# Shaping a minibinder against Campylobacter HypA

The target is HypA, a hydrogenase maturation factor from Campylobacter. Its site combines exposed strand edges, the helix beside them and nearby loops. Every structure and outcome described here is computed, and none is measured.

Target sequence: MHELSIIIDLIELCEENAKKNKAEQVDEIIIKIGKLSGVEAHYLQSAFEFYHVTSDICKNAKLTINIQPVIVFCNDCNQNSELKDNNFKCQKCGSRNLKVIDGEDMYLMQIIMH

Starting binder, 72 residues: GERFRIDVEYRFNDSEGLTIEELPDGRLRITAYAPTEAAARRSAANLLNYLRRGDAPDIEYEPQVVIRPAAQ

Co-folded model of the target and the binder:
Amino acid sequence: MHELSIIIDLIELCEENAKKNKAEQVDEIIIKIGKLSGVEAHYLQSAFEFYHVTSDICKNAKLTINIQPVIVFCNDCNQNSELKDNNFKCQKCGSRNLKVIDGEDMYLMQIIMH
Amino acid sequence: GERFRIDVEYRFNDSEGLTIEELPDGRLRITAYAPTEAAARRSAANLLNYLRRGDAPDIEYEPQVVIRPAAQ
């Protein structure tokens, strides 16, 4: 489990961006978590609640977590499809010859501040 | 001060891609690309965990790790 170390890095990024933009406080942090990222949203939220109060700039911030489903490109039918839970095959033709094109990563998307 | 939004789009992960292909013997080869072996192995492990909860838990998987240098 590395969700706390992720949150520490996230807060540092938010602090850097707030200072760069001469903001007084961060109000909202918006992240995206891919289903294949290995990051569990529940544990990440808990780590955030524990840690963010230690930051003067982020102490009043809210964390918004959006889950990105897995998007694949099928090498057999050349179409993209969004995988439904626990079904790792092309949703158009059933092929398992796939390239993952989204859902692999975690991103800091937006910061709202004042 | 006035409330405002910035777009960041900072990526935390080092993965450079994932592919799956079916082998002639029925196994699935997964290939994970990343700038380091550790990152590629994490990406492959995340996919394996997802697959084990999926519609093909009994299929044997052949993980393949490909180290790809960071873009210049």

Each trial is compared with the parent sequence, the best design up to that point. Changes carry forward only where stated.

## The binder's helix and pairing strands

How do S43D and L47Y affect affinity for the target?

Predicted affinity decreases. Both sit in the binder's helix. Tyrosine keeps the leucine's contacts with target L36 and F88, but aspartate loses the serine's hydrogen bond to target E104. Repulsion between the acids or crowding by the ring could be responsible.

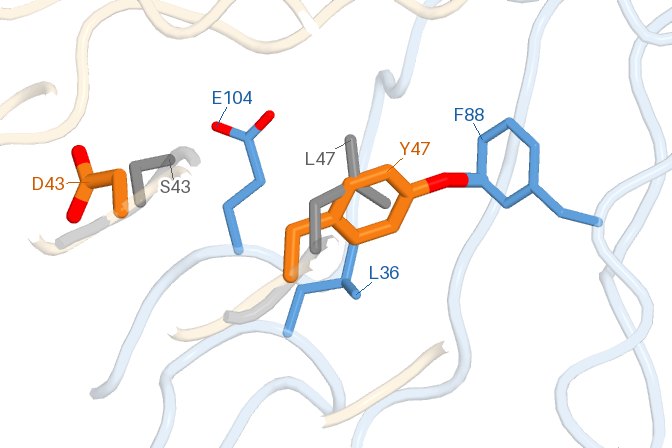
S43D and L47Y near target L36, F88 and E104, with old side chains gray, new ones orange and target residues blue. Only one of the repeated predictions is pictured each time, with dashes for its possible hydrogen bonds; the text counts only contacts that most of the models share.

If I order the E2Y and I20R variant, should I expect better or worse binding?

Far worse, by prediction, and no reliable bound arrangement emerges. In the parent sequence, binder E2 only grazes the target, while I20 rests against target F88 and pairs backbones with L98. A long, charged arginine may suit that nonpolar spot poorly.

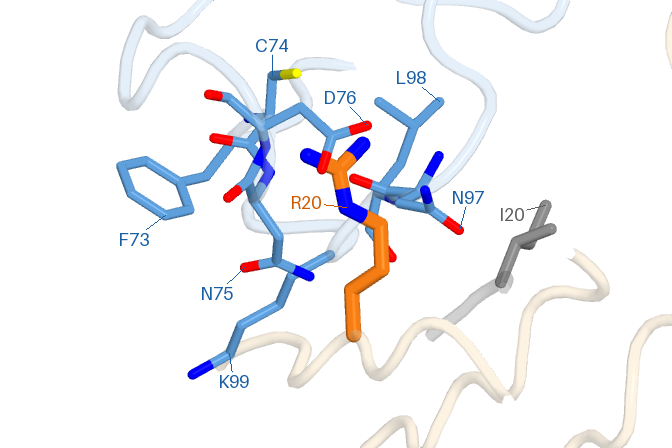
I20R laid onto the parent's pose, with target residues including N97, L98 and K99.

Would you estimate that E2F, Y10K and T19V strengthen, weaken or preserve binding?

They are predicted to weaken it. Binder position 2 stays peripheral, lysine keeps the contacts with target L13 and L108, and valine still meets target K99. A charge beside nonpolar L13 may be costly, though these contacts do not settle the cause.

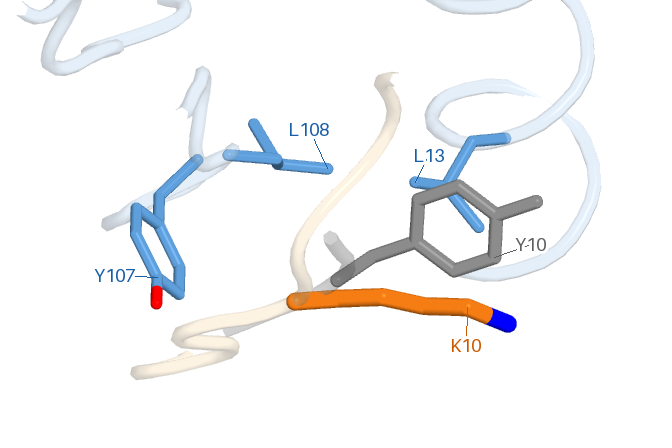
Y10K beside target L13, Y107 and L108.

What effect do D7E and S43Y have on affinity?

Computed affinity falls sharply. The longer glutamate reaches target Q110, and tyrosine still hydrogen-bonds to target E104. However, binder E9 loses its backbone bonds to target L108 and M109, which suggests disturbed strand pairing.

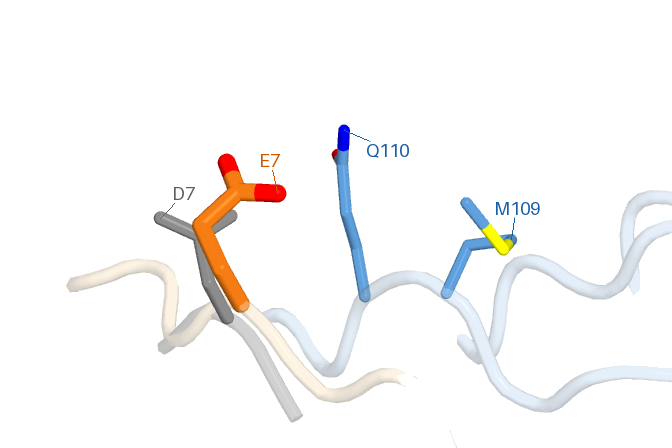
D7E beside target M109 and Q110.

Before I order I6W with T19Y, does it bind better or worse?

Worse; predicted binding drops. Tryptophan retains the first strand's contacts with target N17, I111 and M113, and tyrosine stays against target K99. Yet binder V8 leaves target I111 and binder E9 again loses its backbone bonds, perhaps because the bulky tryptophan displaces the neighboring chain.

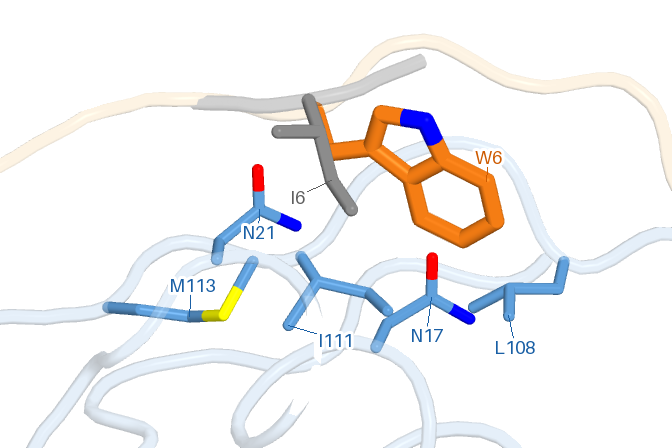
I6W among target N17, N21, L108, I111 and M113.

What is your estimate for E21Q with I59S?

Modelled binding is about the same. Binder position 21 only brushes target R96 and N97, whether acid or amide. Loop position 59 gives up a faint touch on target R96, which apparently matters little.

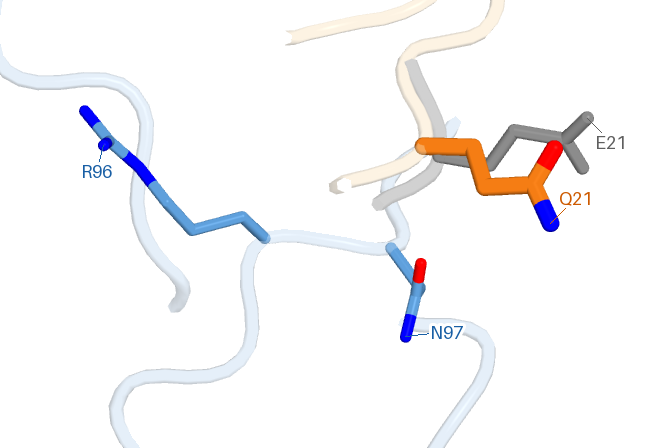
E21Q near target R96 and N97.

## The binder's loops and the patch around target F88

How does affinity respond to V8F and I20N?

Predicted affinity decreases greatly, and the binder cannot be placed with confidence. Its V8 fits against target L108 and I111 in the parent sequence, where phenylalanine may be too large. Asparagine also removes nonpolar surface facing target F88. Either change could be at fault.

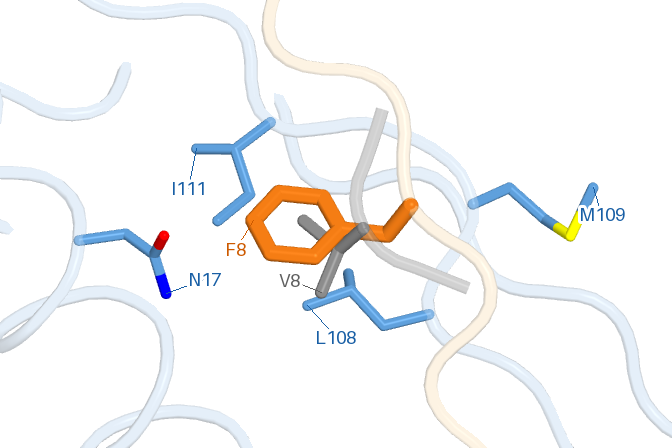
V8F among target N17, L108, M109 and I111.

Would a variant ordered with N13Q and G17K bind better or worse?

Much worse, the prediction says, with no dependable complex. Binder N13 ordinarily hydrogen-bonds to the backbone of target M106, and G17 lies near target E104. A longer amide might miss that bond, while replacing glycine might strain the start of the third strand.

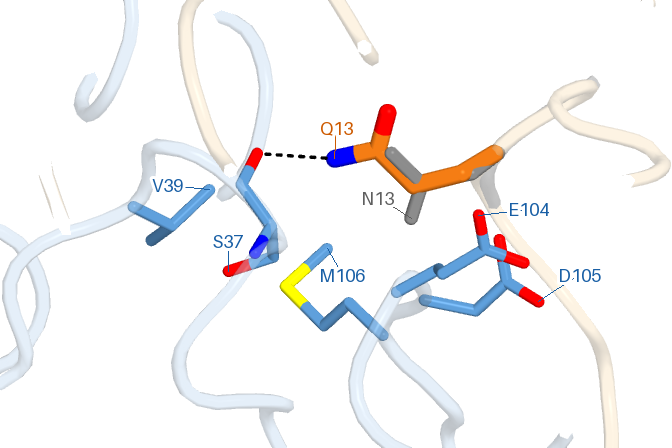
N13Q near target S37, E104, D105 and M106.

Do E21Q and L51A strengthen, weaken or preserve binding?

They strengthen predicted binding greatly, and both enter the parent sequence. Glutamine remains at the margin, and the smaller alanine in the helix still touches target F88. Binder I20 gains contact with target L98, while the backbones of binder Y50 and D55 bond to target N86 and D85, respectively. Less bulk may let the helix settle against this target loop, although L51A is not tested alone.

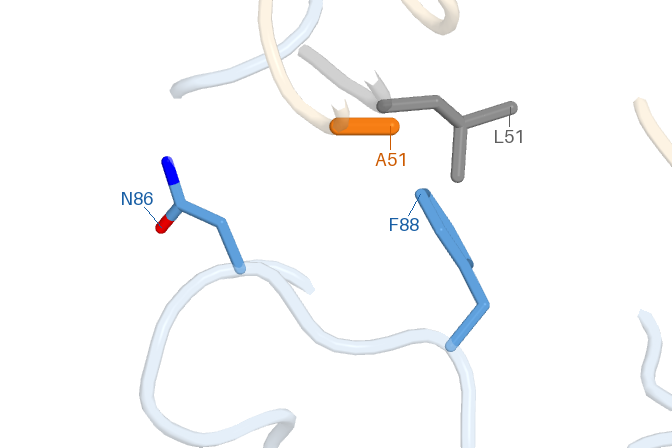
L51A beside target N86 and F88.

## The binder's first strand and outlying contacts

What do E2I, I6V and L28Y do to affinity?

Modelled affinity drops steeply. The shorter valine keeps its backbone bond but loses packing against target N17 and I111. Binder position 2 remains marginal, and tyrosine still meets target R96. The recently gained backbone bonds to target D85 and N86 vanish too, so the cost may be spread across the interface.

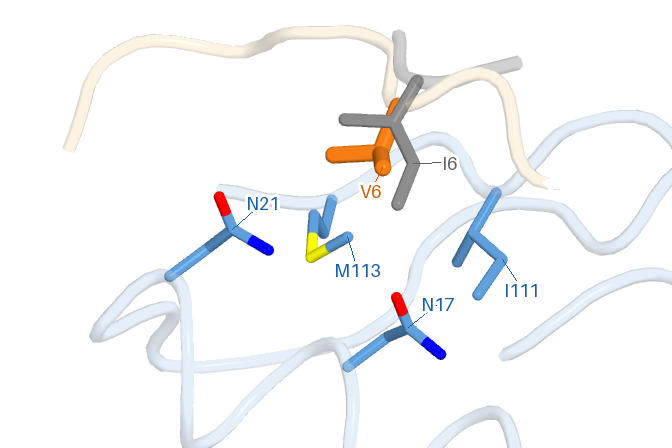
I6V among target N17, N21, I111 and M113.

Suppose I order I6V, P35A and I59F: is binding better or worse?

Predicted binding is worse. Valine again pulls away from target N17 and I111, and binder F4 loses target A23. Neither new loop residue holds a lasting contact, so looser packing along the first strand is a plausible cause.

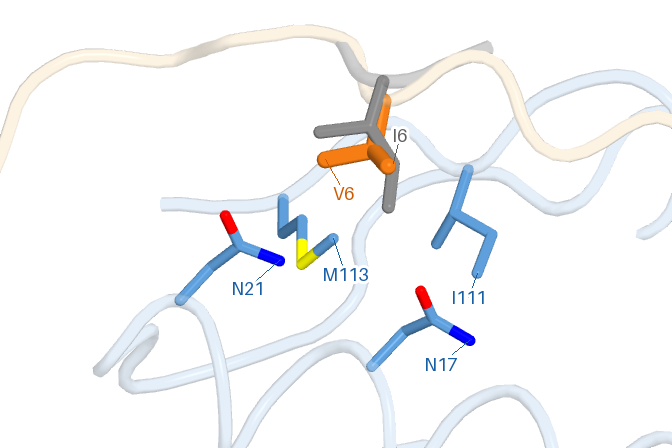
I6V with target N17, N21, I111 and M113.

How would you expect I6V, F12L and I59F to alter binding?

They weaken it greatly, by this prediction. Valine sheds the same packing, and leucine at binder position 12 no longer reaches target L10, though it still meets M106, Y107 and L108. Binder F59 now touches target F88, evidently without compensating.

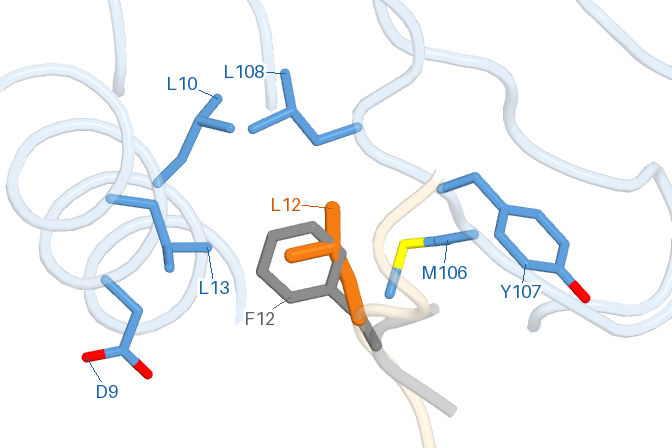
F12L among target L10, L13, M106, Y107 and L108.

How do R5D, G17D and R53G affect affinity?

Computed affinity decreases greatly. Binder R5 lies along target Q110 and I112, which the short aspartate scarcely reaches, and neighboring binder I6 loses packing too. Binder D17 gains a salt bridge to target K99, while position 53 still only skims target N86. The losses along the strand seem to outweigh the new charge pair.

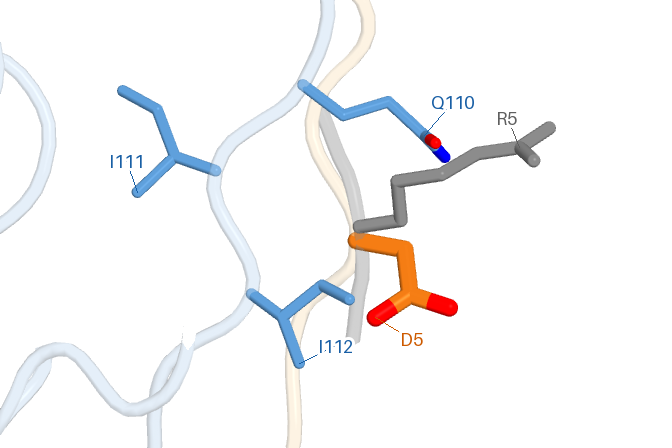
R5D beside target Q110, I111 and I112.

## The aromatic contacts and their neighbors

Would ordering F4N, Y10Q and Y50L give me a better or worse binder?

A far worse one, by prediction, with no trustworthy placement. In the parent sequence, F4 covers target N21, A23 and M113, Y10 meets target L13, and Y50 spans a target patch including L36, V70 and F88. Removing these rings probably sacrifices much buried surface, but their shares cannot be separated.

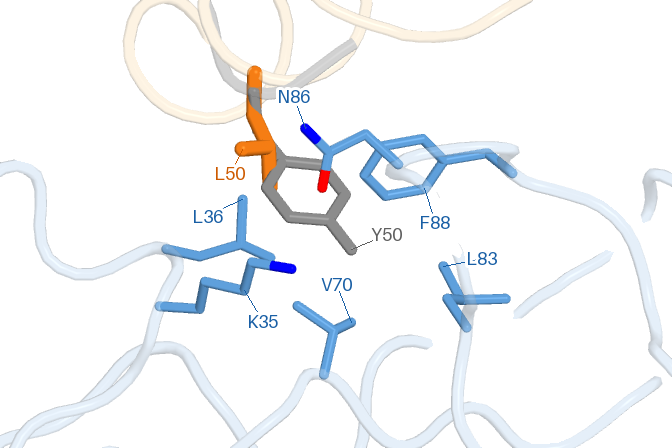
Y50L among target K35, L36, V70, L83, N86 and F88.

What is your estimate for just I6V and I59F?

They weaken predicted binding. Valine again loses packing with target N17 and I111, and phenylalanine finds no stable partner. The same pair fares similarly with P35A and worse with F12L, which suggests that binder P35 matters little and that the F12 ring is valuable.

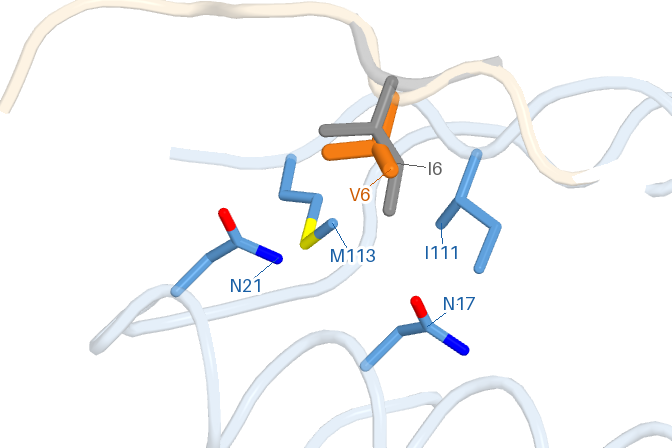
I6V near target N17, N21, I111 and M113.

## The binder's middle strands and the target's acidic loop

What happens to affinity with E9Y, R11N and L18V?

Predicted affinity decreases. Tyrosine preserves the backbone pairing with target L108 and M109, and valine still meets target V100 and E104. Neutral asparagine cannot keep the arginine's salt bridge to target D105, a possible source of the decline.

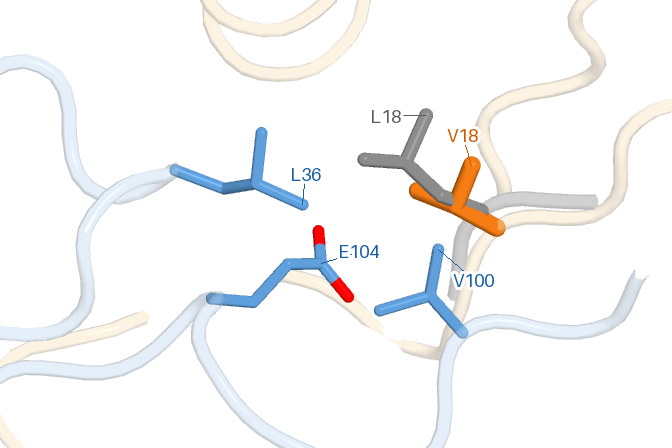
L18V beside target L36, V100 and E104.

If I order E2R, I30L and S43G, is binding better or worse?

Better; predicted binding improves, and all three join the parent sequence. Leucine in the fourth strand reaches target F88, which isoleucine does not steadily touch. Glycine gives up the hydrogen bond to target E104, and arginine only grazes target M113 and H114. Binder F12 also gains contact with target I6. Added nonpolar packing may explain the gain, but no change is isolated.

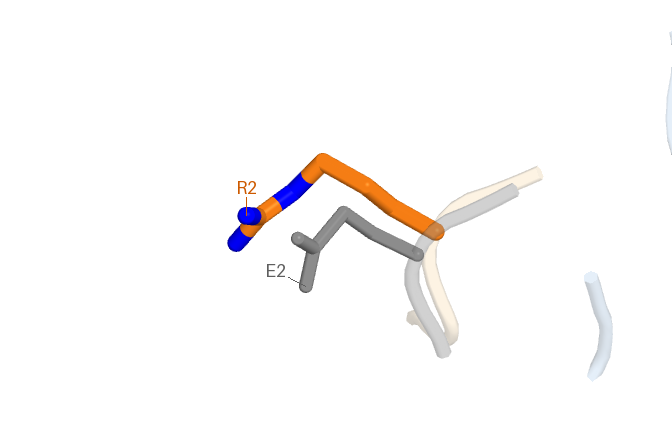
E2R, with no target residue near enough to be drawn.

Would D14L, L18H and I20T strengthen, weaken or preserve binding?

They roughly preserve predicted binding, so the parent sequence stands. The backbone of binder L14 bonds to target D105, and histidine bonds to target E104. Threonine keeps touching target F88 while bonding to the backbones of R96 and L98. Binder R11 loses its salt bridge, however, so gains and losses may cancel.

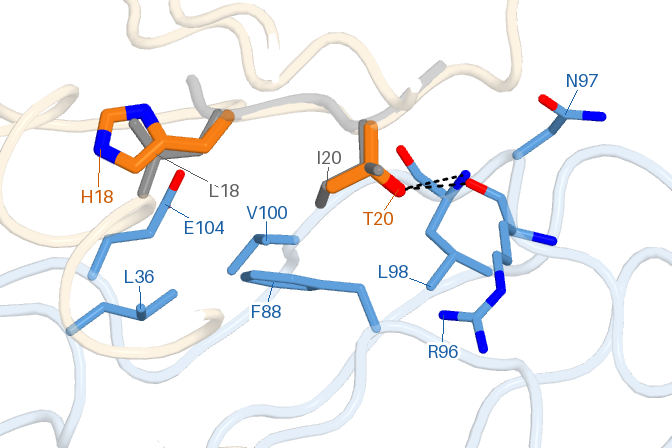
L18H and I20T with target residues including F88, R96, L98, V100 and E104.

## The whole interface

The best design carries E2R, E21Q, I30L, S43G and L51A. It is predicted to bind far better than the start, with a confidently modelled interface.

Final sequence: GRRFRIDVEYRFNDSEGLTIQELPDGRLRLTAYAPTEAAARRGAANLLNYARRGDAPDIEYEPQVVIRPAAQ

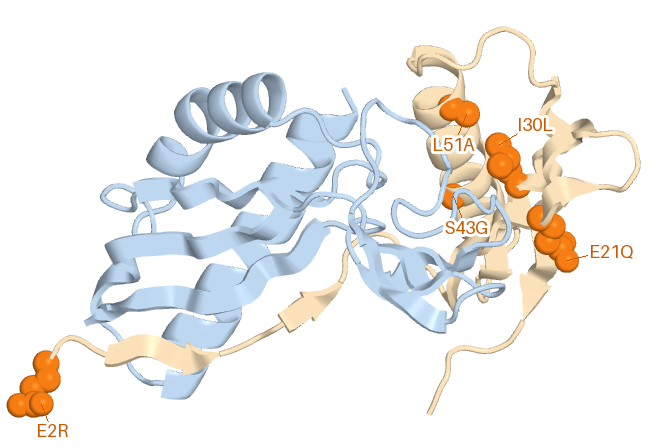
The final complex, with the target pale blue, the binder pale orange and side chains that differ from the start as orange spheres.

The predictions favor a binder that pairs backbones with the target along M106 to M113 and at L98 and V100. Along the first stretch, they favor aromatic rings at binder positions 4, 10 and especially 12, isoleucine at 6, valine at 8, and arginines at 5 and 11. Around target F88, they favor binder Y50, leucines at 30 and 47, a small alanine at 51, and isoleucine or possibly threonine at 20.

Because the changes come in groups, most of these preferences are inferences. The predictions argue against shrinking or greatly enlarging binder position 6, placing arginine or asparagine at 20, putting aspartate or tyrosine at 43, and stripping away the aromatic contacts.